The target is a YjfI family protein from Gammaproteobacteria.

Target sequence: MSNSKKESSWNTSSLYDSLKETELFASGLAAIELIDGVEPAIHITMKEYGDLPIFLTVSGDQIIAESVLWSVSEVKDVAGFNEAILRTHKYFPLSTICLDQMGSNGDYYQMFGALSSTSLIQNVVFEIEVLASNVIQATEAYGEFLNISVEAS

Starting binder sequence: MKLTPEELLEVLEELKERALEAEDWKTSFEIFAEMFRVLKSQGYSILEAAEYFEEYGFDVLIDHFYEKFAPPNYFFR

Computed backbone of the complex, before any changes:
Amino acid sequence: MSNSKKESSWNTSSLYDSLKETELFASGLAAIELIDGVEPAIHITMKEYGDLPIFLTVSGDQIIAESVLWSVSEVKDVAGFNEAILRTHKYFPLSTICLDQMGSNGDYYQMFGALSSTSLIQNVVFEIEVLASNVIQATEAYGEFLNISVEAS
Amino acid sequence: MKLTPEELLEVLEELKERALEAEDWKTSFEIFAEMFRVLKSQGYSILEAAEYFEEYGFDVLIDHFYEKFAPPNYFFR
Repeated sequence: MSNSKKESSWNTSSLYDSLKETELFASGLAAIELIDGVEPAIHITMKEYGDLPIFLTVSGDQIIAESVLWSVSEVKDVAGFNEAILRTHKYFPLSTICLDQMGSNGDYYQMFGALSSTSLIQNVVFEIEVLASNVIQATEAYGEFLNISVEAS
Repeated sequence: MKLTPEELLEVLEELKERALEAEDWKTSFEIFAEMFRVLKSQGYSILEAAEYFEEYGFDVLIDHFYEKFAPPNYFFR
């Protein structure tokens, strides 16, 4: 009932329209694209982080910002890795790590943050920037569990 | 390079102080990440490094991140 707390709520399209006007995207430091469809999504490219992709969607009352980490097939000792993640992902603030299915390609670890769909735009931008940093740091921190593919020569 | 336990703690305490003094979140967080790299270089697993952080109170840097750098009202929405 609280009428004094009735705030505008983002949907994916309105969130995109607002994000593209913020300094992060208007400056070109990161790229942003609205992917239309039955379930629209926002695709972000974090240029400072090796063109790291981040996807945002709004589903009802929440904004989900997510980035793919690693395929399960790249992980040594999956049971041990899952326990290590559960005990330590708190060291990556504002983000969590989950295991999710990526279409027919099997299971992937993802890092994500969740915000209210009423969040201030500057909070959404902060979430995006911290998520990108966390992805890079987590890959290094958990390196003992990862099968590093062939090195670049 | 292998550090004695005393040298390791001195390095980490110095990094902790620099992370607390940093003016922006990226600098502070990169120094925090460097503390994990130092422990990794000494043979610590991620779990052992987390235990080290809890033992010596270095996990305070996570609270510091939320208190100093998170936008106002981030957690009250």

The structures and binding effects that follow, however plausible, were computed rather than measured.

## Round 1

We began with F32I+P72S. In the binder, F32 on helix 2 rested against target Y91, while the loop residue P72 grazed target N123. The pair was predicted to impair binding severely. Neither replacement kept a steady contact. Losing the aromatic partner of Y91 may have been costly, though the mutations were not tested separately.

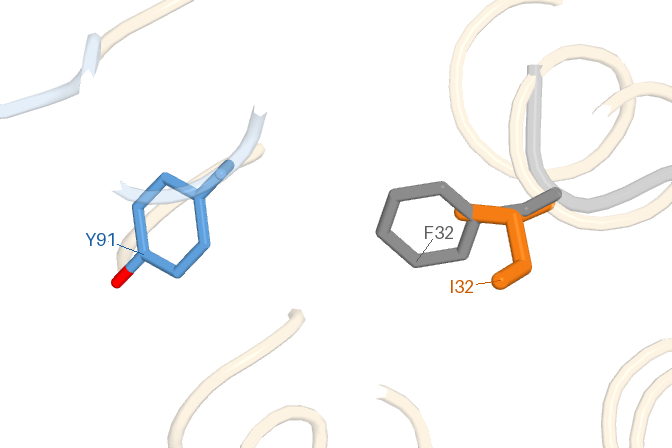
F32I near target Y91, with the old side chain in gray, the new one in orange and target residues in blue. The close-ups each come from a single predicted structure, whose polar contacts are dashed; the description keeps to bonds found in a majority of the models.

## Round 2

Next came R37N+S45H. R37, on helix 2, formed a salt bridge with target E140, and S45, in a loop, brushed target E144. Predicted binding was greatly impaired. H45 settled against E144, but the short, neutral N37 hardly reached E140, and binder I46 lost its backbone hydrogen bond to E144. Either loss could have contributed.

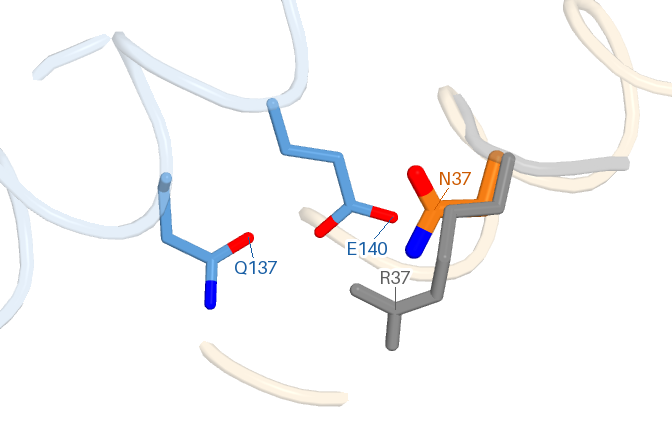
R37N beside target Q137 and E140.

## Round 3

F29Y added a hydroxyl to a helix 2 ring that lay against target P93, S133, N134 and Q137. This was predicted to improve binding, and the design became the current lead. Y29 kept those neighbours and hydrogen-bonded to the backbone of S133 and to both backbone and side chain of N134. A polar tip plausibly suited this largely polar patch better than a bare ring.

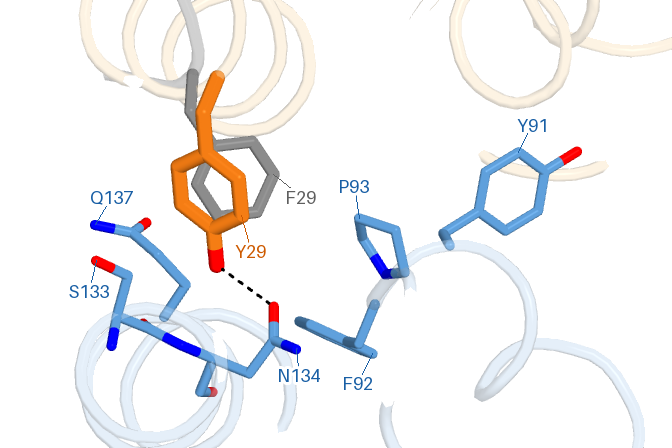
F29Y among target Y91, F92, P93, S133, N134 and Q137.

## Round 4

F32L replaced the ring that met target Y91 with a branched aliphatic side chain. The model predicted a large impairment of binding. L32 touched target P93 instead, the binder shifted, and its W25 lost contact with target E129, V130 and S133. In this particular design, the ring seemed to help hold helix 2 in position.

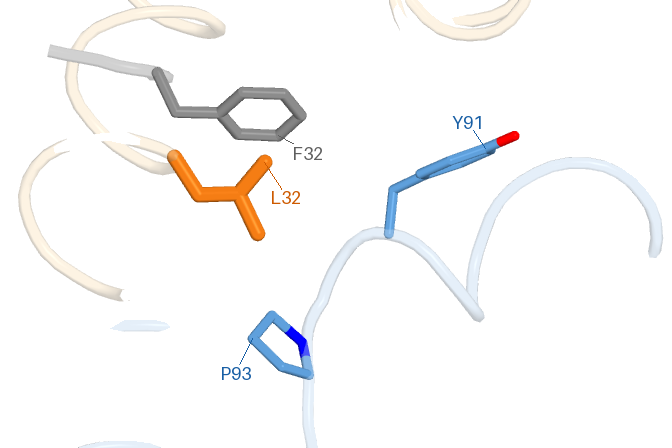
F32L with target Y91 and P93.

## Round 5

In Y29M+P71I, the tyrosine had been hydrogen-bonding to target S133 and N134, and the loop proline had leaned on target N123 and F126. Predicted binding stayed about the same, so the lead stood. M29 touched only target P93, and I71 had no steady partner. Binder I46, I62 and F65 gained hydrophobic contacts that may have compensated, so the hydrogen bonds at position 29 were apparently not indispensable.

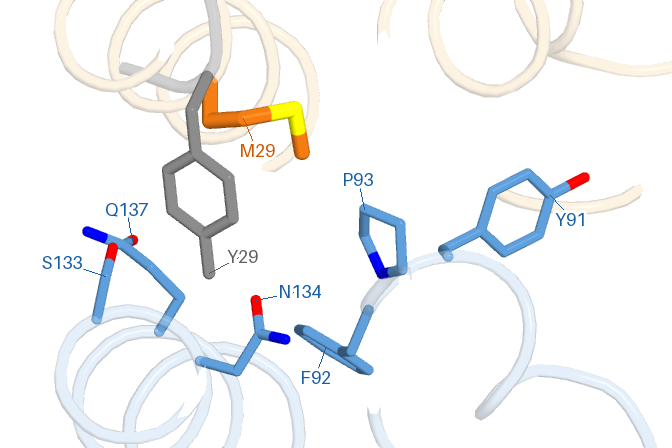
Y29M among target Y91, F92, P93, S133, N134 and Q137.

## Round 6

F53W+I62Y enlarged residues on helices 3 and 4, both of which touched target Y91. Together they were predicted to impair binding sharply. W53 stayed on Y91, but Y62 moved to target P93, and binder F32 and D59 lost hold of Y91. The extra bulk probably crowded the cluster around that tyrosine.

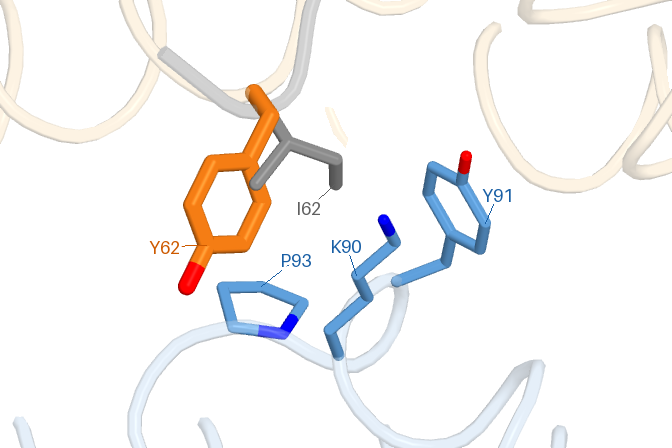
I62Y beside target K90, Y91 and P93.

## Round 7

F32V+F53V shrank both of these phenylalanines, each in contact with target Y91. A severe impairment of binding was predicted. The binder could not be placed reliably, leaving no new contacts to interpret. Removing both rings may have hollowed out the seat for Y91 or destabilized the binder itself.

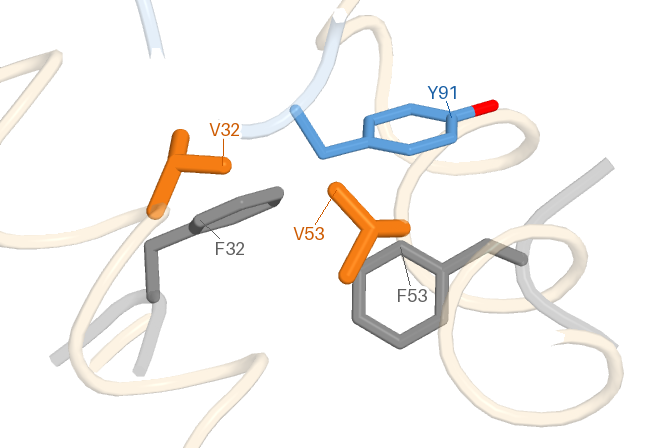
F32V+F53V near target Y91.

## Round 8

A50E+E54A moved a negative charge one turn along helix 3. A50 had nestled against target Y91, and E54 had paired with target K90. The move was predicted to impair binding. E50 took over the salt bridge, touched target T88 and hydrogen-bonded to Y91, while A54 only skimmed Y91. The new contacts did not explain the decline, although partly burying a carboxylate can cost more than its bonds repay.

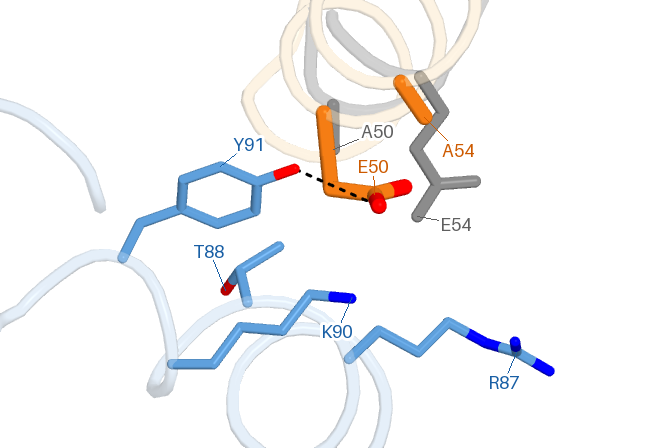
A50E+E54A facing target R87, T88, K90 and Y91.

## Round 9

I62P put proline into helix 4, where isoleucine had pressed against target Y91. Binding was impaired in the prediction. P62 still met Y91, but binder Y66, a turn away, lost its contact with target P93 and its hydrogen bond to the backbone of target L94. Proline cannot donate a backbone hydrogen bond and may have distorted the helix.

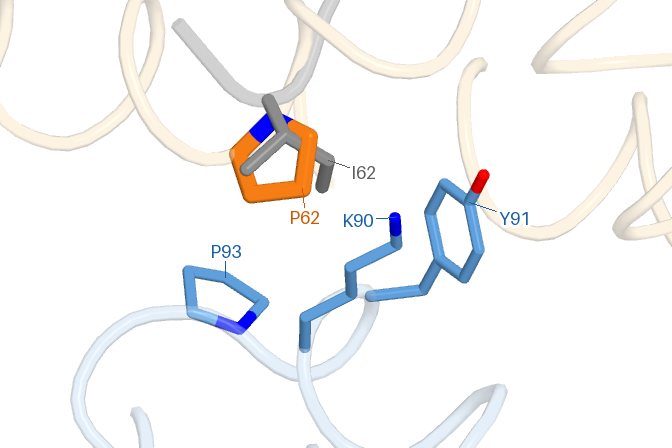
I62P beside target K90, Y91 and P93.

## Round 10

For I46L+P71G, the starting points were I46 on helix 3, which touched target T88 and Y142 and bonded through its backbone to target E144, and P71, next to target N123 and F126. Predicted binding was essentially unchanged. L46 reproduced the isoleucine's contacts, while G71 made no lasting ones. Leucine seemed an adequate substitute, and the proline dispensable.

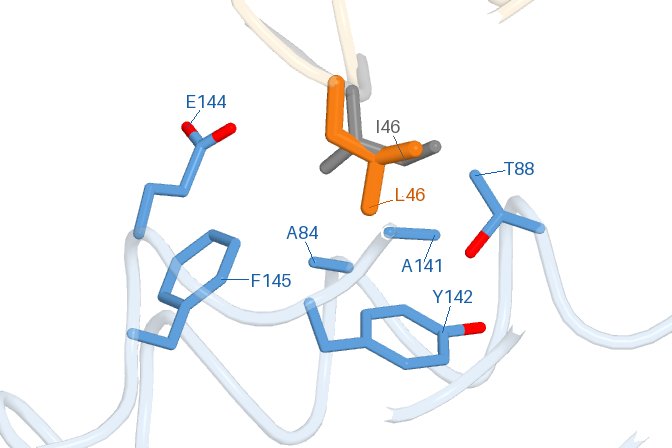
I46L among target A84, T88, A141, Y142, E144 and F145.

## Round 11

K40Q+F76V altered a helix 2 lysine that hydrogen-bonded to the backbone of target E140, and a tail phenylalanine that touched target S116. The pair was predicted to leave binding much as it was. Q40 bonded to the backbone of target A141 instead, and V76 had no stable contact. Neither original interaction appeared essential.

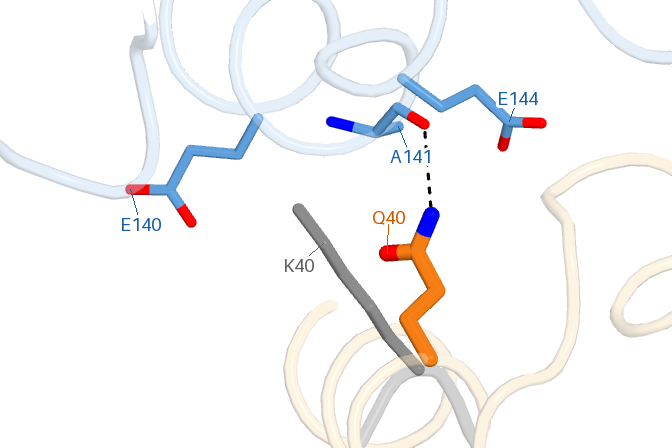
K40Q near target E140, A141 and E144.

## Round 12

With K26H+I62T, the positions at stake were K26 on helix 2, hydrogen-bonded to target Y49, and I62, beside target Y91. This combination was predicted to impair binding. H26 only grazed target Y49 and S133, while T62 stayed on Y91. The smaller, more polar threonine may have covered the ring less well, though the lost hydrogen bond could also have mattered.

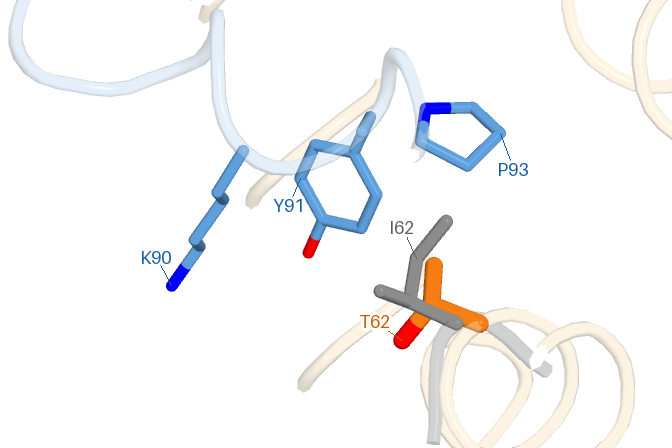
I62T beside target K90, Y91 and P93.

## Round 13

F65A+Y66R replaced neighbouring aromatics on helix 4. F65 lay against target P93 and F126, and Y66 covered target P93 and L94, hydrogen-bonding to the latter's backbone. The predicted result was heavily impaired binding. A65 lost steady contact, and R66 kept only its packing against L94. A methyl group and a charged chain were probably poor cover for this hydrophobic patch.

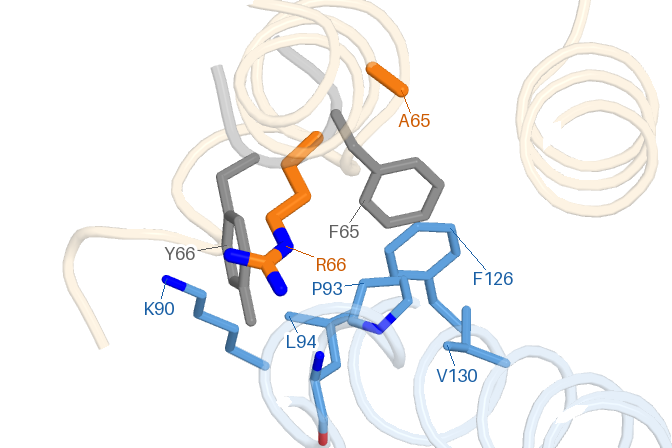
F65A+Y66R facing target K90, P93, L94, F126 and V130.

## Round 14

Then came Y29K+A70L. Y29 sat among target P93, S133, N134 and Q137, and the loop residue A70 just reached target F126. The pair was predicted to improve binding and was carried forward as the current lead.

K29 lay along P93 and S133 and hydrogen-bonded to S133, N134 and Q137. L70 met target L94, as did binder F65 once more, and binder E30 bonded to Q137. Lysine's nonpolar stem and charged tip may have suited the mixed surface while leucine extended the hydrophobic cover, but neither could be credited alone.

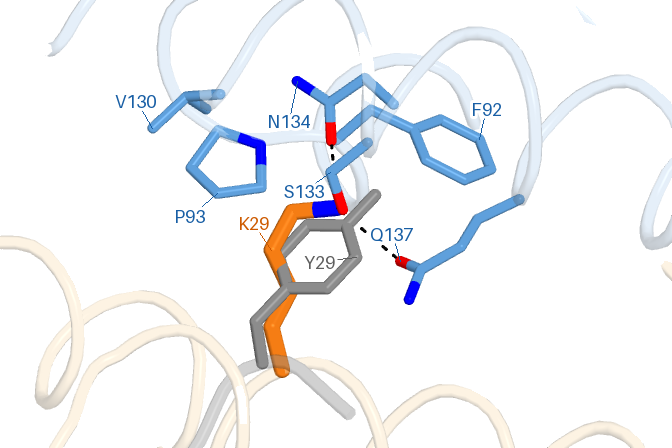
Y29K among target F92, P93, V130, S133, N134 and Q137.

## Round 15

F32L was tried again, now alongside K29 and L70, with the phenylalanine still resting on target Y91. Predicted binding hardly moved, and the lead kept F32. L32 only brushed Y91, and binder A50 lost contact with that ring. Given the large penalty in round 4, the need for F32 appeared to depend on the rest of the binder, perhaps because K29 and L70 steadied the complex.

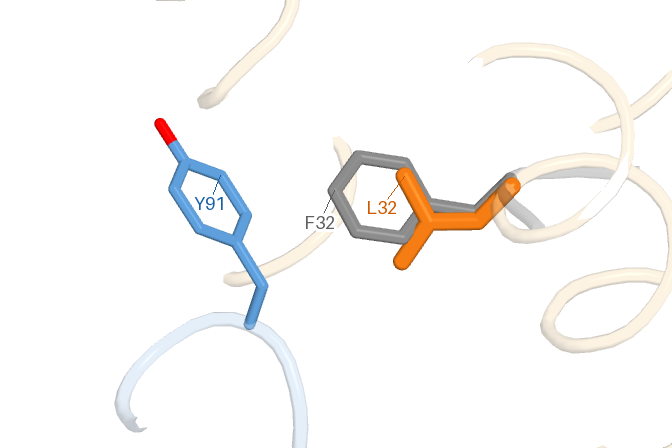
F32L near target Y91.

## Round 16

D59S+Y74D changed D59 on helix 4, which touched target Y91, and the tail residue Y74, which contacted target L94, L115, N123 and F126 and hydrogen-bonded to target E127. No real change in binding was predicted. S59 hydrogen-bonded to Y91, while D74 merely skimmed target K6 and L120. Either the serine compensated or Y74 contributed less than its contacts suggested.

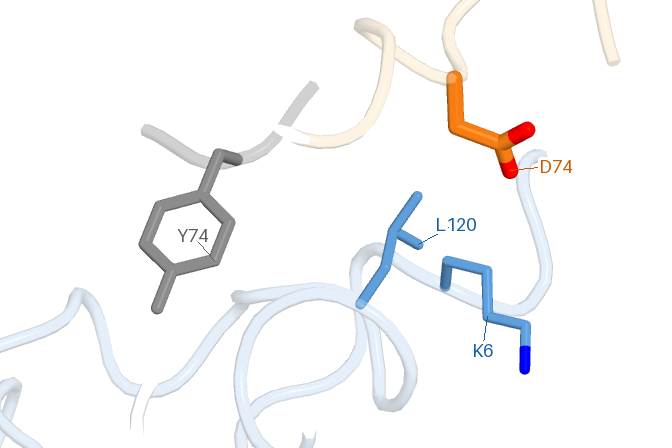
Y74D near target K6 and L120, with the old binder laid onto the new pose.

## Round 17

In K40S+F76Q, K40 had been bonded to the backbone of target E140, and F76 had lightly touched target S116 and T118. Binding was predicted to hold roughly level. S40 had no steady partner, and Q76 just grazed T118. As in round 11, both positions looked peripheral.

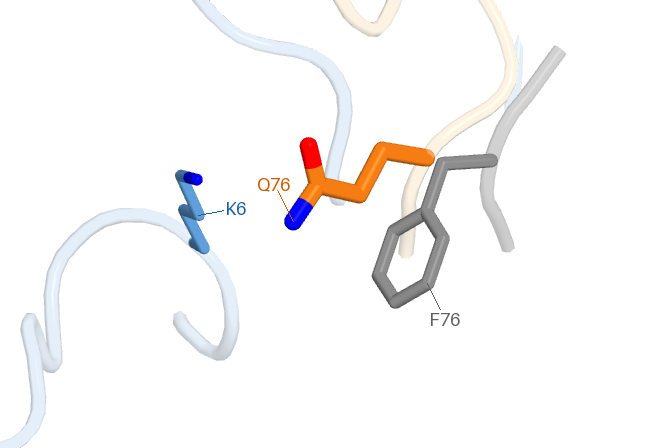
F76Q near target K6.

## Round 18

Y74E, made alone, replaced the tyrosine that spanned target L94, L115, N123, F126 and E127. The predicted effect on binding was negligible. E74 made only a glancing contact with target L120, and binder F65 and F75 let go of L94. With no partner mutation to compensate, this suggested that Y74 supplied little net binding energy.

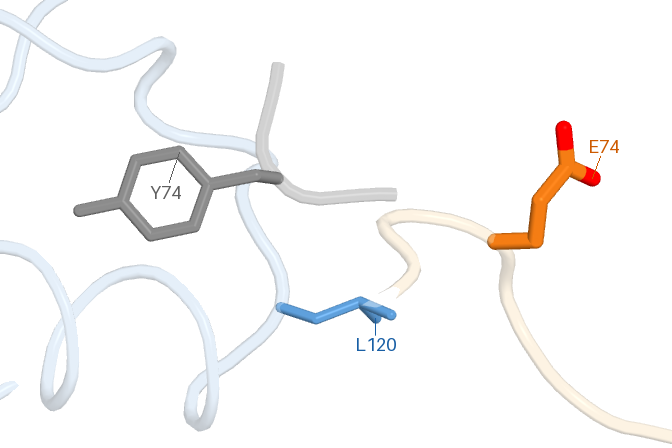
Y74E near target L120, with the old binder laid onto the new pose.

## Round 19

Y66F removed the hydroxyl from a residue that covered target P93 and L94 and hydrogen-bonded to the L94 backbone. Predicted binding remained about level, and the lead was retained. F66 kept the packing without the hydrogen bond, suggesting that the hydroxyl was optional as long as the ring remained.

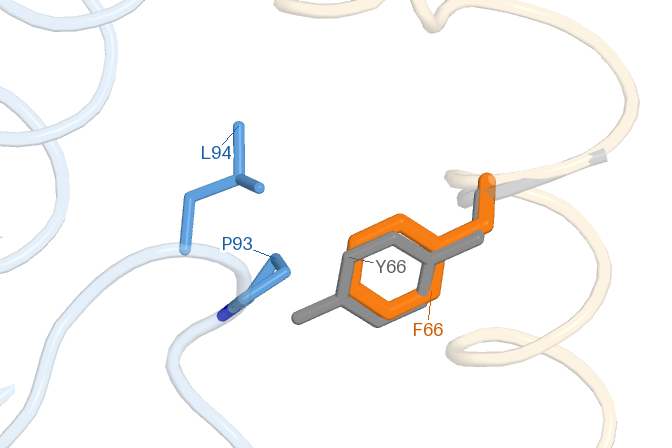
Y66F against target P93 and L94.

## The resulting design

The best design was the lead from round 14, which differed from the start by F29K+A70L. It had a confidently modelled interface and was predicted to improve binding greatly over the starting binder.

Final binder sequence: MKLTPEELLEVLEELKERALEAEDWKTSKEIFAEMFRVLKSQGYSILEAAEYFEEYGFDVLIDHFYEKFLPPNYFFR

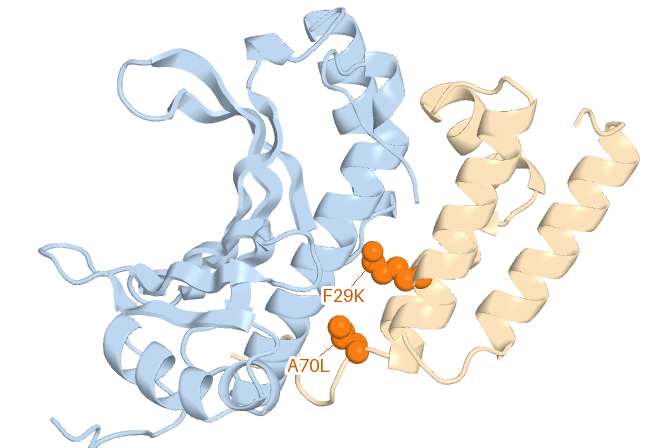
The whole final complex, with the target in pale blue, the binder in pale orange and the side chains that differ from the start as orange spheres.

## What the target wants

The predictions favored a snug, mostly hydrophobic seat for target Y91, built from binder F32, F36, A50 and I62. Isoleucine did best at 62, where proline impaired predicted binding, as did pairs containing tyrosine or threonine. Phenylalanine was the safer choice at 32, although leucine was tolerated alongside K29 and L70.

Over target P93, L94 and F126, they favored aromatic rings at binder positions 65 and 66, with leucine at 70. At position 29, facing target S133, N134 and Q137, both gains involved a long side chain with a hydrogen-bonding tip, though methionine was tolerated. The best design also kept the salt bridges from binder R37 to target E140 and from binder E54 to target K90, which were changed only within pairs that fared worse.

Binder positions 40, 71, 74 and 76 were forgiving, and 46 accepted leucine and 59 serine. What the predictions advised against was crowding or hollowing out the Y91 seat, bringing a charge into it at position 50, putting proline at 62 in helix 4, and stripping the aromatic cover from P93 and L94.